# Mutating a minibinder against a DUF1931 family protein

The target was a DUF1931 family protein from Pseudomonadota, possibly just one domain of it: MRLESTQLSTRMNLALERKSAAAEGVAESSEADKQAFRDSLRVSLSEQGKARSAAAQKNRDIDESSLPDVVKDLLKRIRELKAQIEAKRNELKEVMQDQSLDPEAKRIKIETLQGELASLQGALSSANATLIKTLREQDLSDQQMQEVASLVMK

The starting binder was a 94-residue miniprotein: GGDDHDIDRDDEIIALFIQYMKKRFKRIRQGGGGGVEEFIEIYLVAIIILLIIRKRNGSRDFHHFSPDADRFFEEFARAFSFFEDFVDHEDHDD

Co-folded model of the target and the binder:
Amino acid sequence: MRLESTQLSTRMNLALERKSAAAEGVAESSEADKQAFRDSLRVSLSEQGKARSAAAQKNRDIDESSLPDVVKDLLKRIRELKAQIEAKRNELKEVMQDQSLDPEAKRIKIETLQGELASLQGALSSANATLIKTLREQDLSDQQMQEVASLVMK
Amino acid sequence: GGDDHDIDRDDEIIALFIQYMKKRFKRIRQGGGGGVEEFIEIYLVAIIILLIIRKRNGSRDFHHFSPDADRFFEEFARAFSFFEDFVDHEDHDD
Repeated sequence: MRLESTQLSTRMNLALERKSAAAEGVAESSEADKQAFRDSLRVSLSEQGKARSAAAQKNRDIDESSLPDVVKDLLKRIRELKAQIEAKRNELKEVMQDQSLDPEAKRIKIETLQGELASLQGALSSANATLIKTLREQDLSDQQMQEVASLVMK
Repeated sequence: GGDDHDIDRDDEIIALFIQYMKKRFKRIRQGGGGGVEEFIEIYLVAIIILLIIRKRNGSRDFHHFSPDADRFFEEFARAFSFFEDFVDHEDHDD
């Protein structure tokens, strides 16, 4: 095995901090674009509906947990960000496979989606960092920490 | 090394993580691979598991994990290295 546990921890923290910082500033400027994309995604509504149903059921698991409200809110935010990232990734795949788009229009659309994806990834990294800091500060029980791990893995 | 009572508890949580990683690997192979997002999620889970192991050992020293934490890092790094080599994988004798 080539990585020591201390080196791996340090490298992971640095990578998370760098990605957080890089993506934070773009999220607010794309609100109008997000609404336009939501309207254009109506055709995949049944697939999003299934994903949102599953997330709502998992949000009930968070609500019924014994975790502090600040941890519950972070877990819900992380789940929402992951769902938005998956939706954006699928949208990017569809654009990349669309042979009917003008090459310049396709290029611009891909760049826009990549910027939005990077912003969402930064927000996710930031939310993850905040969760880790919160877990260290809250002094949760072993059972509560296992609940966090279980909820994150789903 | 003697008997590993604390390792029994840590072995359970590490096994849970390995099972979780296997599920994520399977999704990546089936075309769900977004690389960065999977990495971000696996990091979060790994850090949470390390916090659990640290708390069980009463750790005041964040740098020194139990032998189970070191084993977890070795398994995690091995699995991660295997992923990185997957793109460049040449013929295997198997």

The site was mostly helical. It included a hydrophobic stretch of the target (Leu124, Leu131, Ile132, Leu135, Met145, Ala149, Val152 and Met153), with Lys82 and Arg89 toward one end and Asp139 and Asp142 toward the other. The binder's second helix lay along it, while its third touched the target's N-terminal region. All structures and binding effects described here were computed, not measured.

Each variant was built on the baseline, meaning the best design up to that point, and compared with it.

## 1. Glu37Lys and Leu44Phe

With Glu37Lys and Leu44Phe, the complex was predicted to be far less stable. Binder Glu37 had formed a salt bridge with target Arg89 and a hydrogen bond with target Gln121. Binder Leu44 had nestled among target Asn128, Leu131, Ile132 and Val152.

The variant could not be placed reliably. Lysine might have repelled the arginine, or phenylalanine might have crowded the hydrophobic patch. Neither mutation was kept.

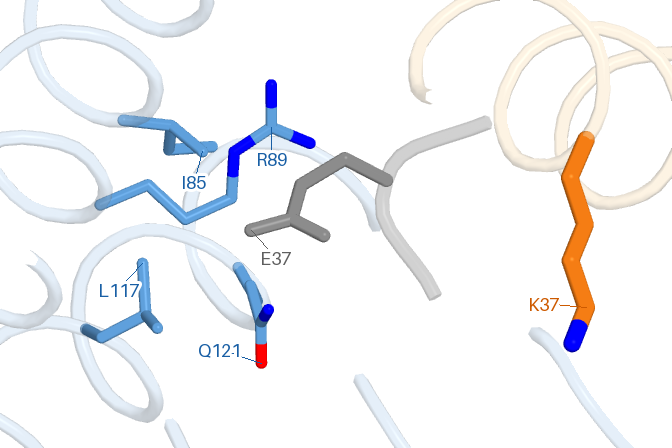
Glu37Lys overlaid on the baseline pose near target Ile85, Arg89 and Gln121, with the old side chain gray, the new one orange and target residues blue. Only one of the repeated predictions is pictured each time, with dashes for its possible hydrogen bonds; a bond that most other predictions lack is treated as absent in the text.

## 2. Ile52Tyr and Phe76Met

Together, Ile52Tyr and Phe76Met pushed predicted binding downward. Ile52, on the binder's second helix, had rested against target Met145, and Phe76, on its third, against target Leu8 and Met12. No dependable pose emerged, so poor fit of the bulky tyrosine was only one possibility. The starting design remained the baseline.

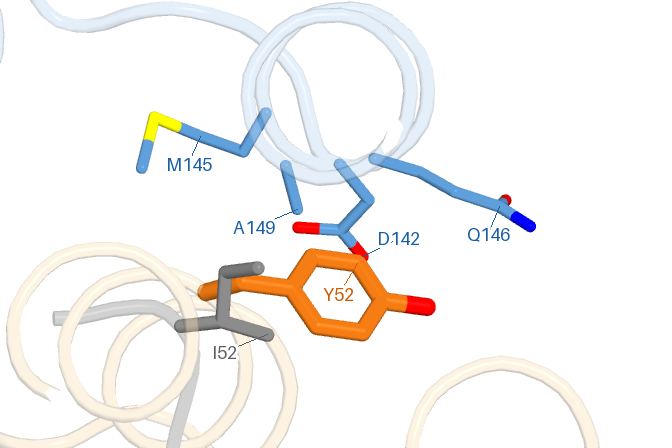
Ile52Tyr beside target Asp142, Met145, Gln146 and Ala149.

## 3. Phe73Arg

I'd call Phe73Arg a predicted winner for binding the target. On the binder's third helix, Phe73 had leaned on target Ser5 and Leu8, whereas arginine found no lasting partner. The pose shifted, and binder Ile48 lost contact with target Val152.

These losses did not explain the gain, though arginine generally suits an exposed position better than phenylalanine does. This variant became the baseline.

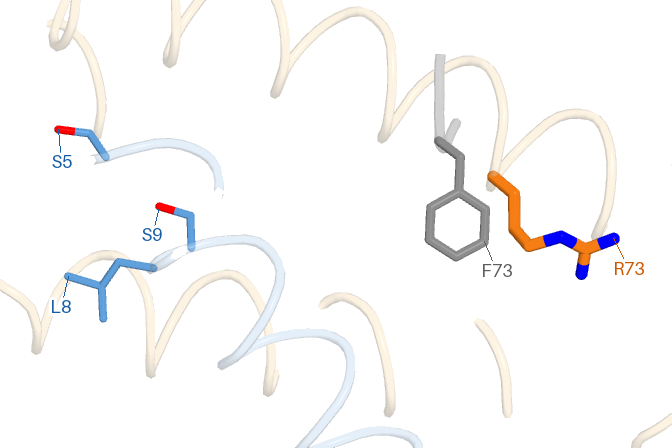
Phe73Arg near target Ser5, Leu8 and Ser9.

## 4. Gly35Thr and Ser66Val

For Gly35Thr and Ser66Val, the model expected binding to rise sharply. In the loop before the binder's second helix, Gly35 had only grazed target Arg89, and threonine now packed against it. Binder position 66, also in a loop, made no consistent target contact either way.

As the pose moved, the binder's first helix gained contacts: Ile13 with target Ala149, and Leu16 with target Met153. Threonine may have added packing and stiffened a glycine-rich loop, but its share could not be separated from valine's. Both mutations joined Arg73 in the baseline.

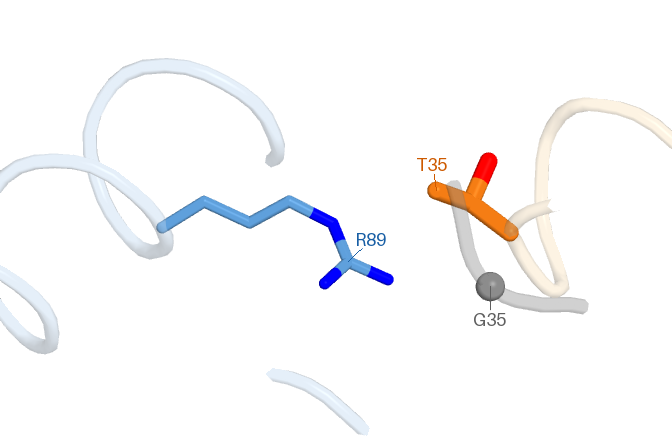
Gly35Thr next to target Arg89.

## 5. Ile47Gln and Lys55Arg

The way I saw it, Ile47Gln with Lys55Arg was a loss for predicted binding. On the binder's second helix, Gln47 still touched target Ile132, although it brought a polar group to a greasy neighbor. Binder Lys55 had made a salt bridge to target Asp139, hydrogen-bonded to the backbone of target Leu140 and packed against target Ser141.

Arginine retained only the hydrogen bond, a plausible source of the decline despite some new packing elsewhere. The baseline stood.

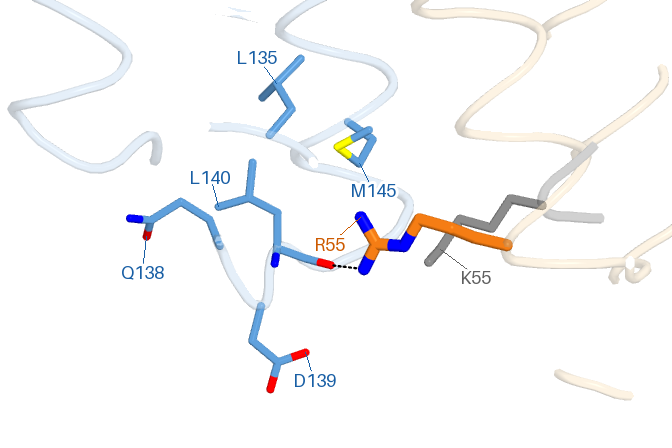
Lys55Arg near target Asp139, Leu140 and Met145, with the old binder overlaid on the new pose.

## 6. Leu16Arg and Tyr20Leu

Once the binder acquired Leu16Arg and Tyr20Leu, the modelled complex was much less stable. Both original residues, on the first helix, had lain against target Met153. The variant had no trustworthy pose, but adding a charge and removing a ring could each have spoiled that nonpolar contact. Both were discarded.

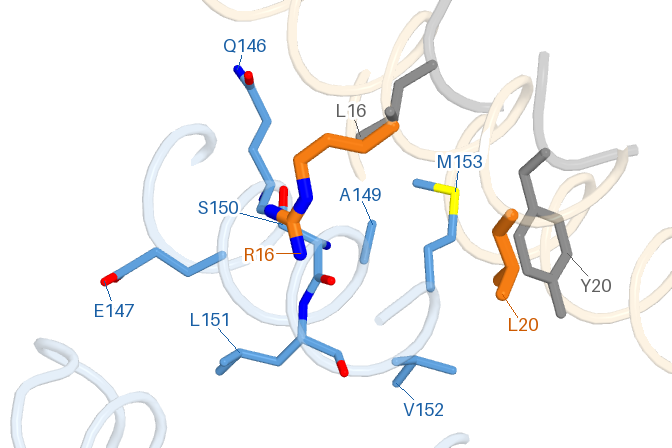
Leu16Arg and Tyr20Leu overlaid on the baseline pose around target Ala149, Ser150 and Met153.

## 7. Glu90Asp

Basically, Glu90Asp left predicted binding about where it was. Neither side chain, on the binder's fourth helix, engaged the target persistently. Although the pose moved, shortening an acid away from the interface apparently mattered little. The baseline kept Glu90.

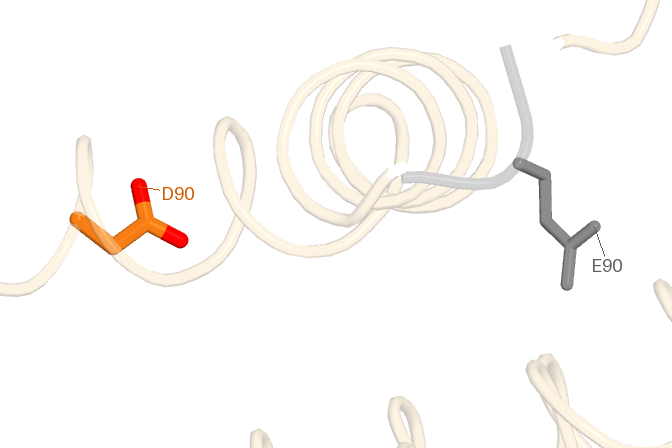
Glu90Asp with the old binder overlaid on the new pose and no target residue close enough to draw.

## 8. Leu44Trp and Arg56Ser

I'd call Leu44Trp with Arg56Ser a heavy loser for predicted binding. Binder Leu44 had filled the patch around target Leu131, Ile132 and Val152, and binder Arg56 had paired with target Asp142. The variant's placement was uncertain. Tryptophan may have fitted poorly, and serine could not supply a salt bridge. Neither was carried forward.

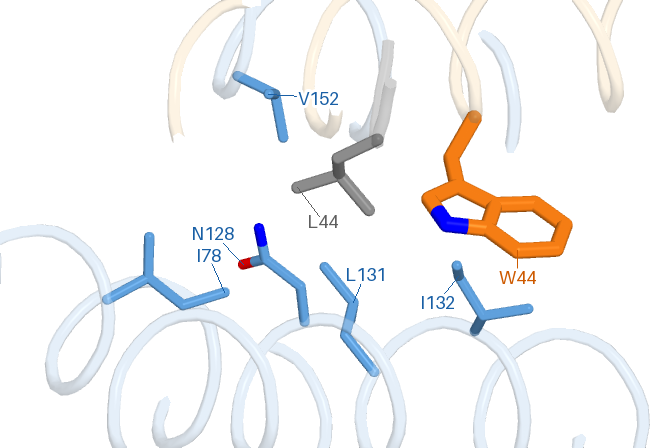
Leu44Trp overlaid on the baseline pose among target Ile78, Asn128, Leu131, Ile132 and Val152.

## 9. Leu44Ile and Ile52Ala

For Leu44Ile and Ile52Ala, binding was expected to fall steeply. Binder Ile44 still reached target Asn128 and Ile132 but missed Leu131 and Val152. Binder Ala52 kept target Met145 and lost Gln146. In the shifted pose, binder Thr35 also left target Arg89.

Isoleucine matches leucine in size but branches closer to the backbone, so shape may have mattered at position 44. Still, all three replacements there came with a second mutation. The baseline was unchanged.

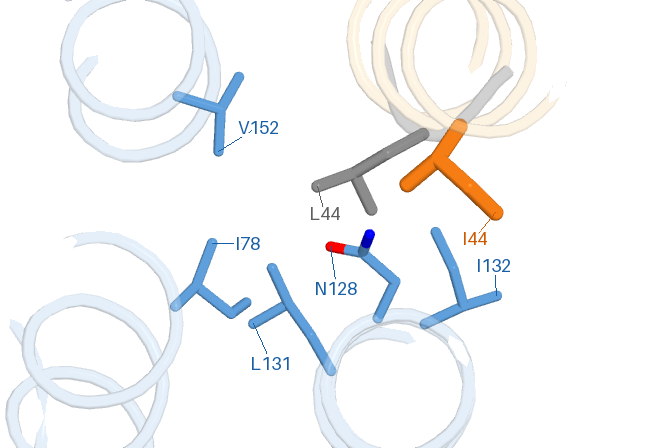
Leu44Ile among target Ile78, Asn128, Leu131, Ile132 and Val152.

## 10. Lys55Arg

As I read it, Lys55Arg alone was a predicted loss for binding. The pose shifted, and arginine again held the backbone of target Leu140 while giving up target Asp139 and Ser141.

This isolated one mutation from variant 5. Since the charge was preserved, lysine's compact amino group probably suited this loop better than arginine's broad, flat tip. Lys55 stayed.

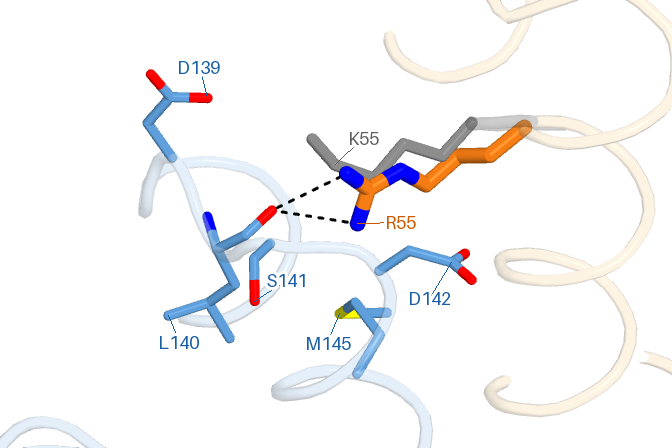
Lys55Arg beside target Asp139, Leu140, Ser141 and Asp142.

## 11. Arg9Ala and Leu16Phe

Given Arg9Ala and Leu16Phe, the complex was computed to be less stable. On the binder's first helix, Arg9 had brushed target Gln143 and Gln146, which alanine did not reach. Binder Phe16 touched target Met153 as leucine had, in an altered pose. Such modest differences did not clearly account for the result, and the pair was dropped.

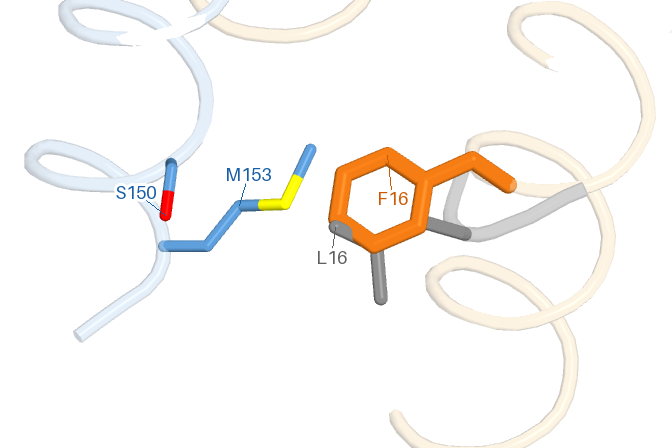
Leu16Phe near target Ser150 and Met153.

## 12. Asp10Ser and Phe17Leu

Asp10Ser and Phe17Leu drove predicted binding far downward. On the binder's first helix, Ser10 gained a faint contact with target Gln146. Binder Leu17 packed against target Ala149 and Met153, where phenylalanine had merely skimmed the latter.

However, the pose changed, and binder Ile13, Val45 and Ile48 lost target Ala149, Met153 and Leu135, respectively. The new contacts may have come at the expense of better ones. The baseline was retained.

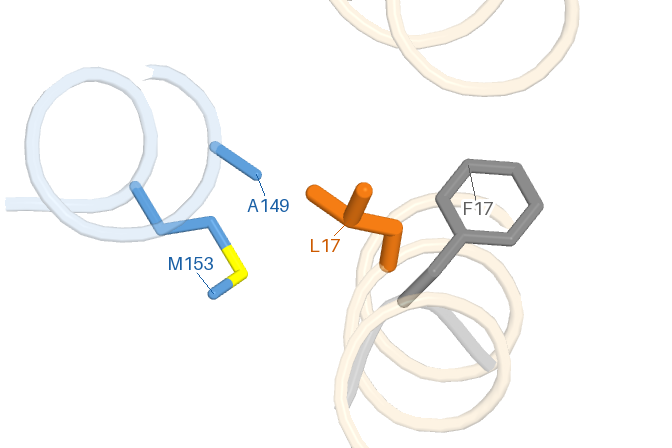
Phe17Leu beside target Ala149 and Met153.

## 13. Leu16Phe and Ile40Met

I'd call Leu16Phe with Ile40Met a loser for modelled binding. Binder Phe16 again met target Met153. On the binder's second helix, Met40 kept isoleucine's contacts with target Leu124 and Ser125 and added Gln121, while binder Ile13 slipped off target Ala149.

Both variants containing Phe16 had declined, hinting that leucine fitted better, though neither isolated it. These mutations were set aside.

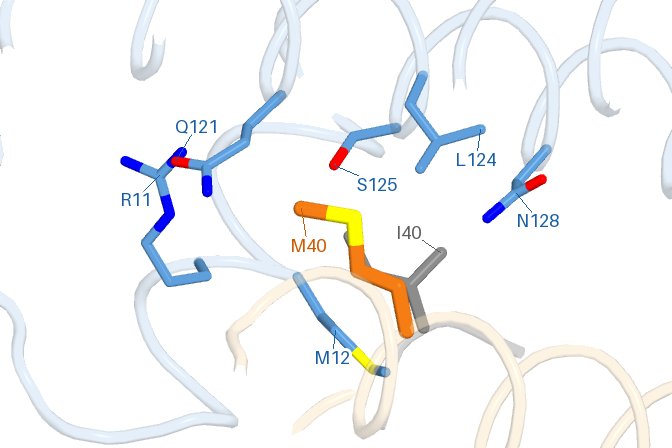
Ile40Met near target Gln121, Leu124, Ser125 and Asn128.

## 14. Val45Asp and Ile47Leu

For Val45Asp and Ile47Leu, the model anticipated a large fall in binding. On the binder's second helix, Asp45 gained a salt bridge with target Lys82 and kept target Val152, but lost Met153. Binder Leu47 let go of target Ile132, and the shifted pose brought binder Arg24 near the like-charged target Lys82.

The salt bridge probably could not repay the lost packing and the cost of a charge against a nonpolar surface. Neither mutation was adopted.

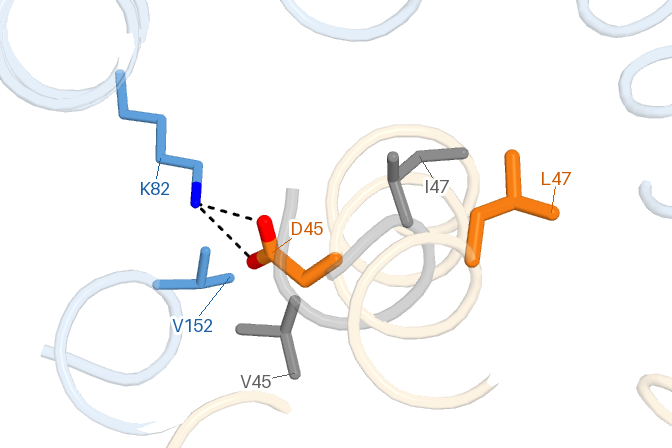
Val45Asp and Ile47Leu with target Lys82 and Val152, the old binder overlaid on the new pose.

## 15. Ile48Val and Lys55Leu

To my eye, Ile48Val with Lys55Leu was a major predicted loss for binding. Binder Ile48 had sat against target Leu135, Val148 and Ala149, and binder Lys55 had gripped the target loop. No convincing pose was found. Valine might have left a gap, and leucine's side chain could make neither of lysine's polar bonds. The baseline held.

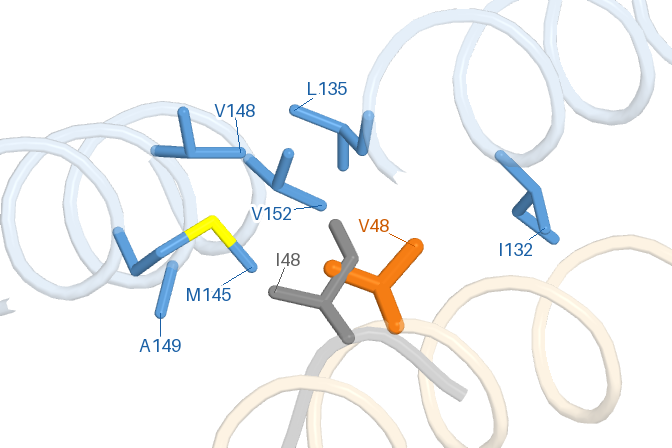
Ile48Val among target Leu135, Met145, Val148, Ala149 and Val152.

## 16. Phe17Val

With Phe17Val, the complex was predicted to be less stable. Valine lost phenylalanine's light touch on target Met153, and in the shifted pose binder Leu16 lost that residue too. Since Leu17 had also accompanied a decline, the ring may have helped position the binder's first helix. Phe17 was kept.

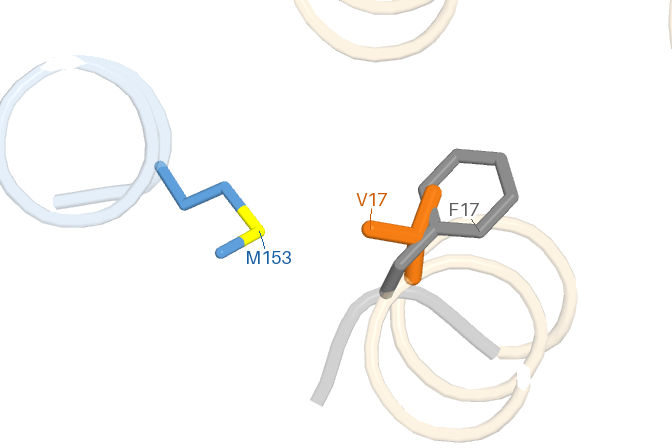
Phe17Val near target Met153.

## The final design

Variant 4 was the best overall, carrying Gly35Thr, Ser66Val and Phe73Arg. It had a confidently modelled interface and was predicted to bind far better than the starting design.

Its sequence was: GGDDHDIDRDDEIIALFIQYMKKRFKRIRQGGGGTVEEFIEIYLVAIIILLIIRKRNGSRDFHHFVPDADRFREEFARAFSFFEDFVDHEDHDD

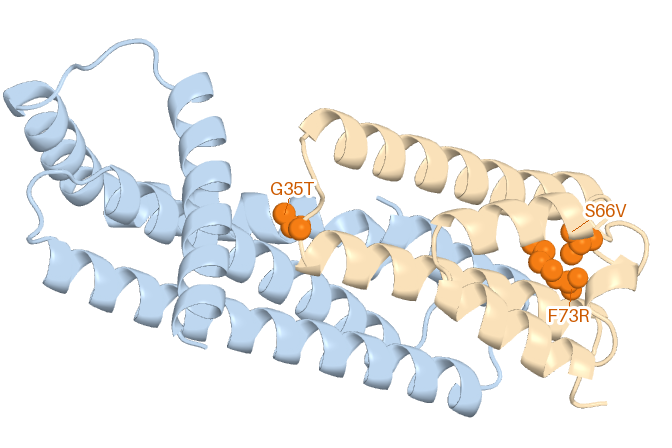
The final complex, with the target pale blue, the binder pale orange and side chains that differ from the start as orange spheres.

## What the target wanted

The predictions favored an aliphatic face on the binder's second helix: Ile40, Leu44, Val45, Ile47, Ile48, Leu51 and Ile52, covering the target from Leu124 to Met153. The binder's first helix extended this with Ile13 on target Ala149, and Leu16 and Tyr20 on target Met153, apparently supported by binder Phe17.

Complementary charges flanked that face. Binder Glu37 and Glu41 paired with target Arg89 and Lys82, with binder Thr35 packing alongside. At the other end, binder Lys55 and Arg56 paired with target Asp139 and Asp142.

Single mutations supported keeping binder Lys55 and Phe17 and preferring arginine to phenylalanine at 73. Paired mutations argued more tentatively against reshaping binder Leu44, putting charges on the hydrophobic face, or removing the flanking salt bridges.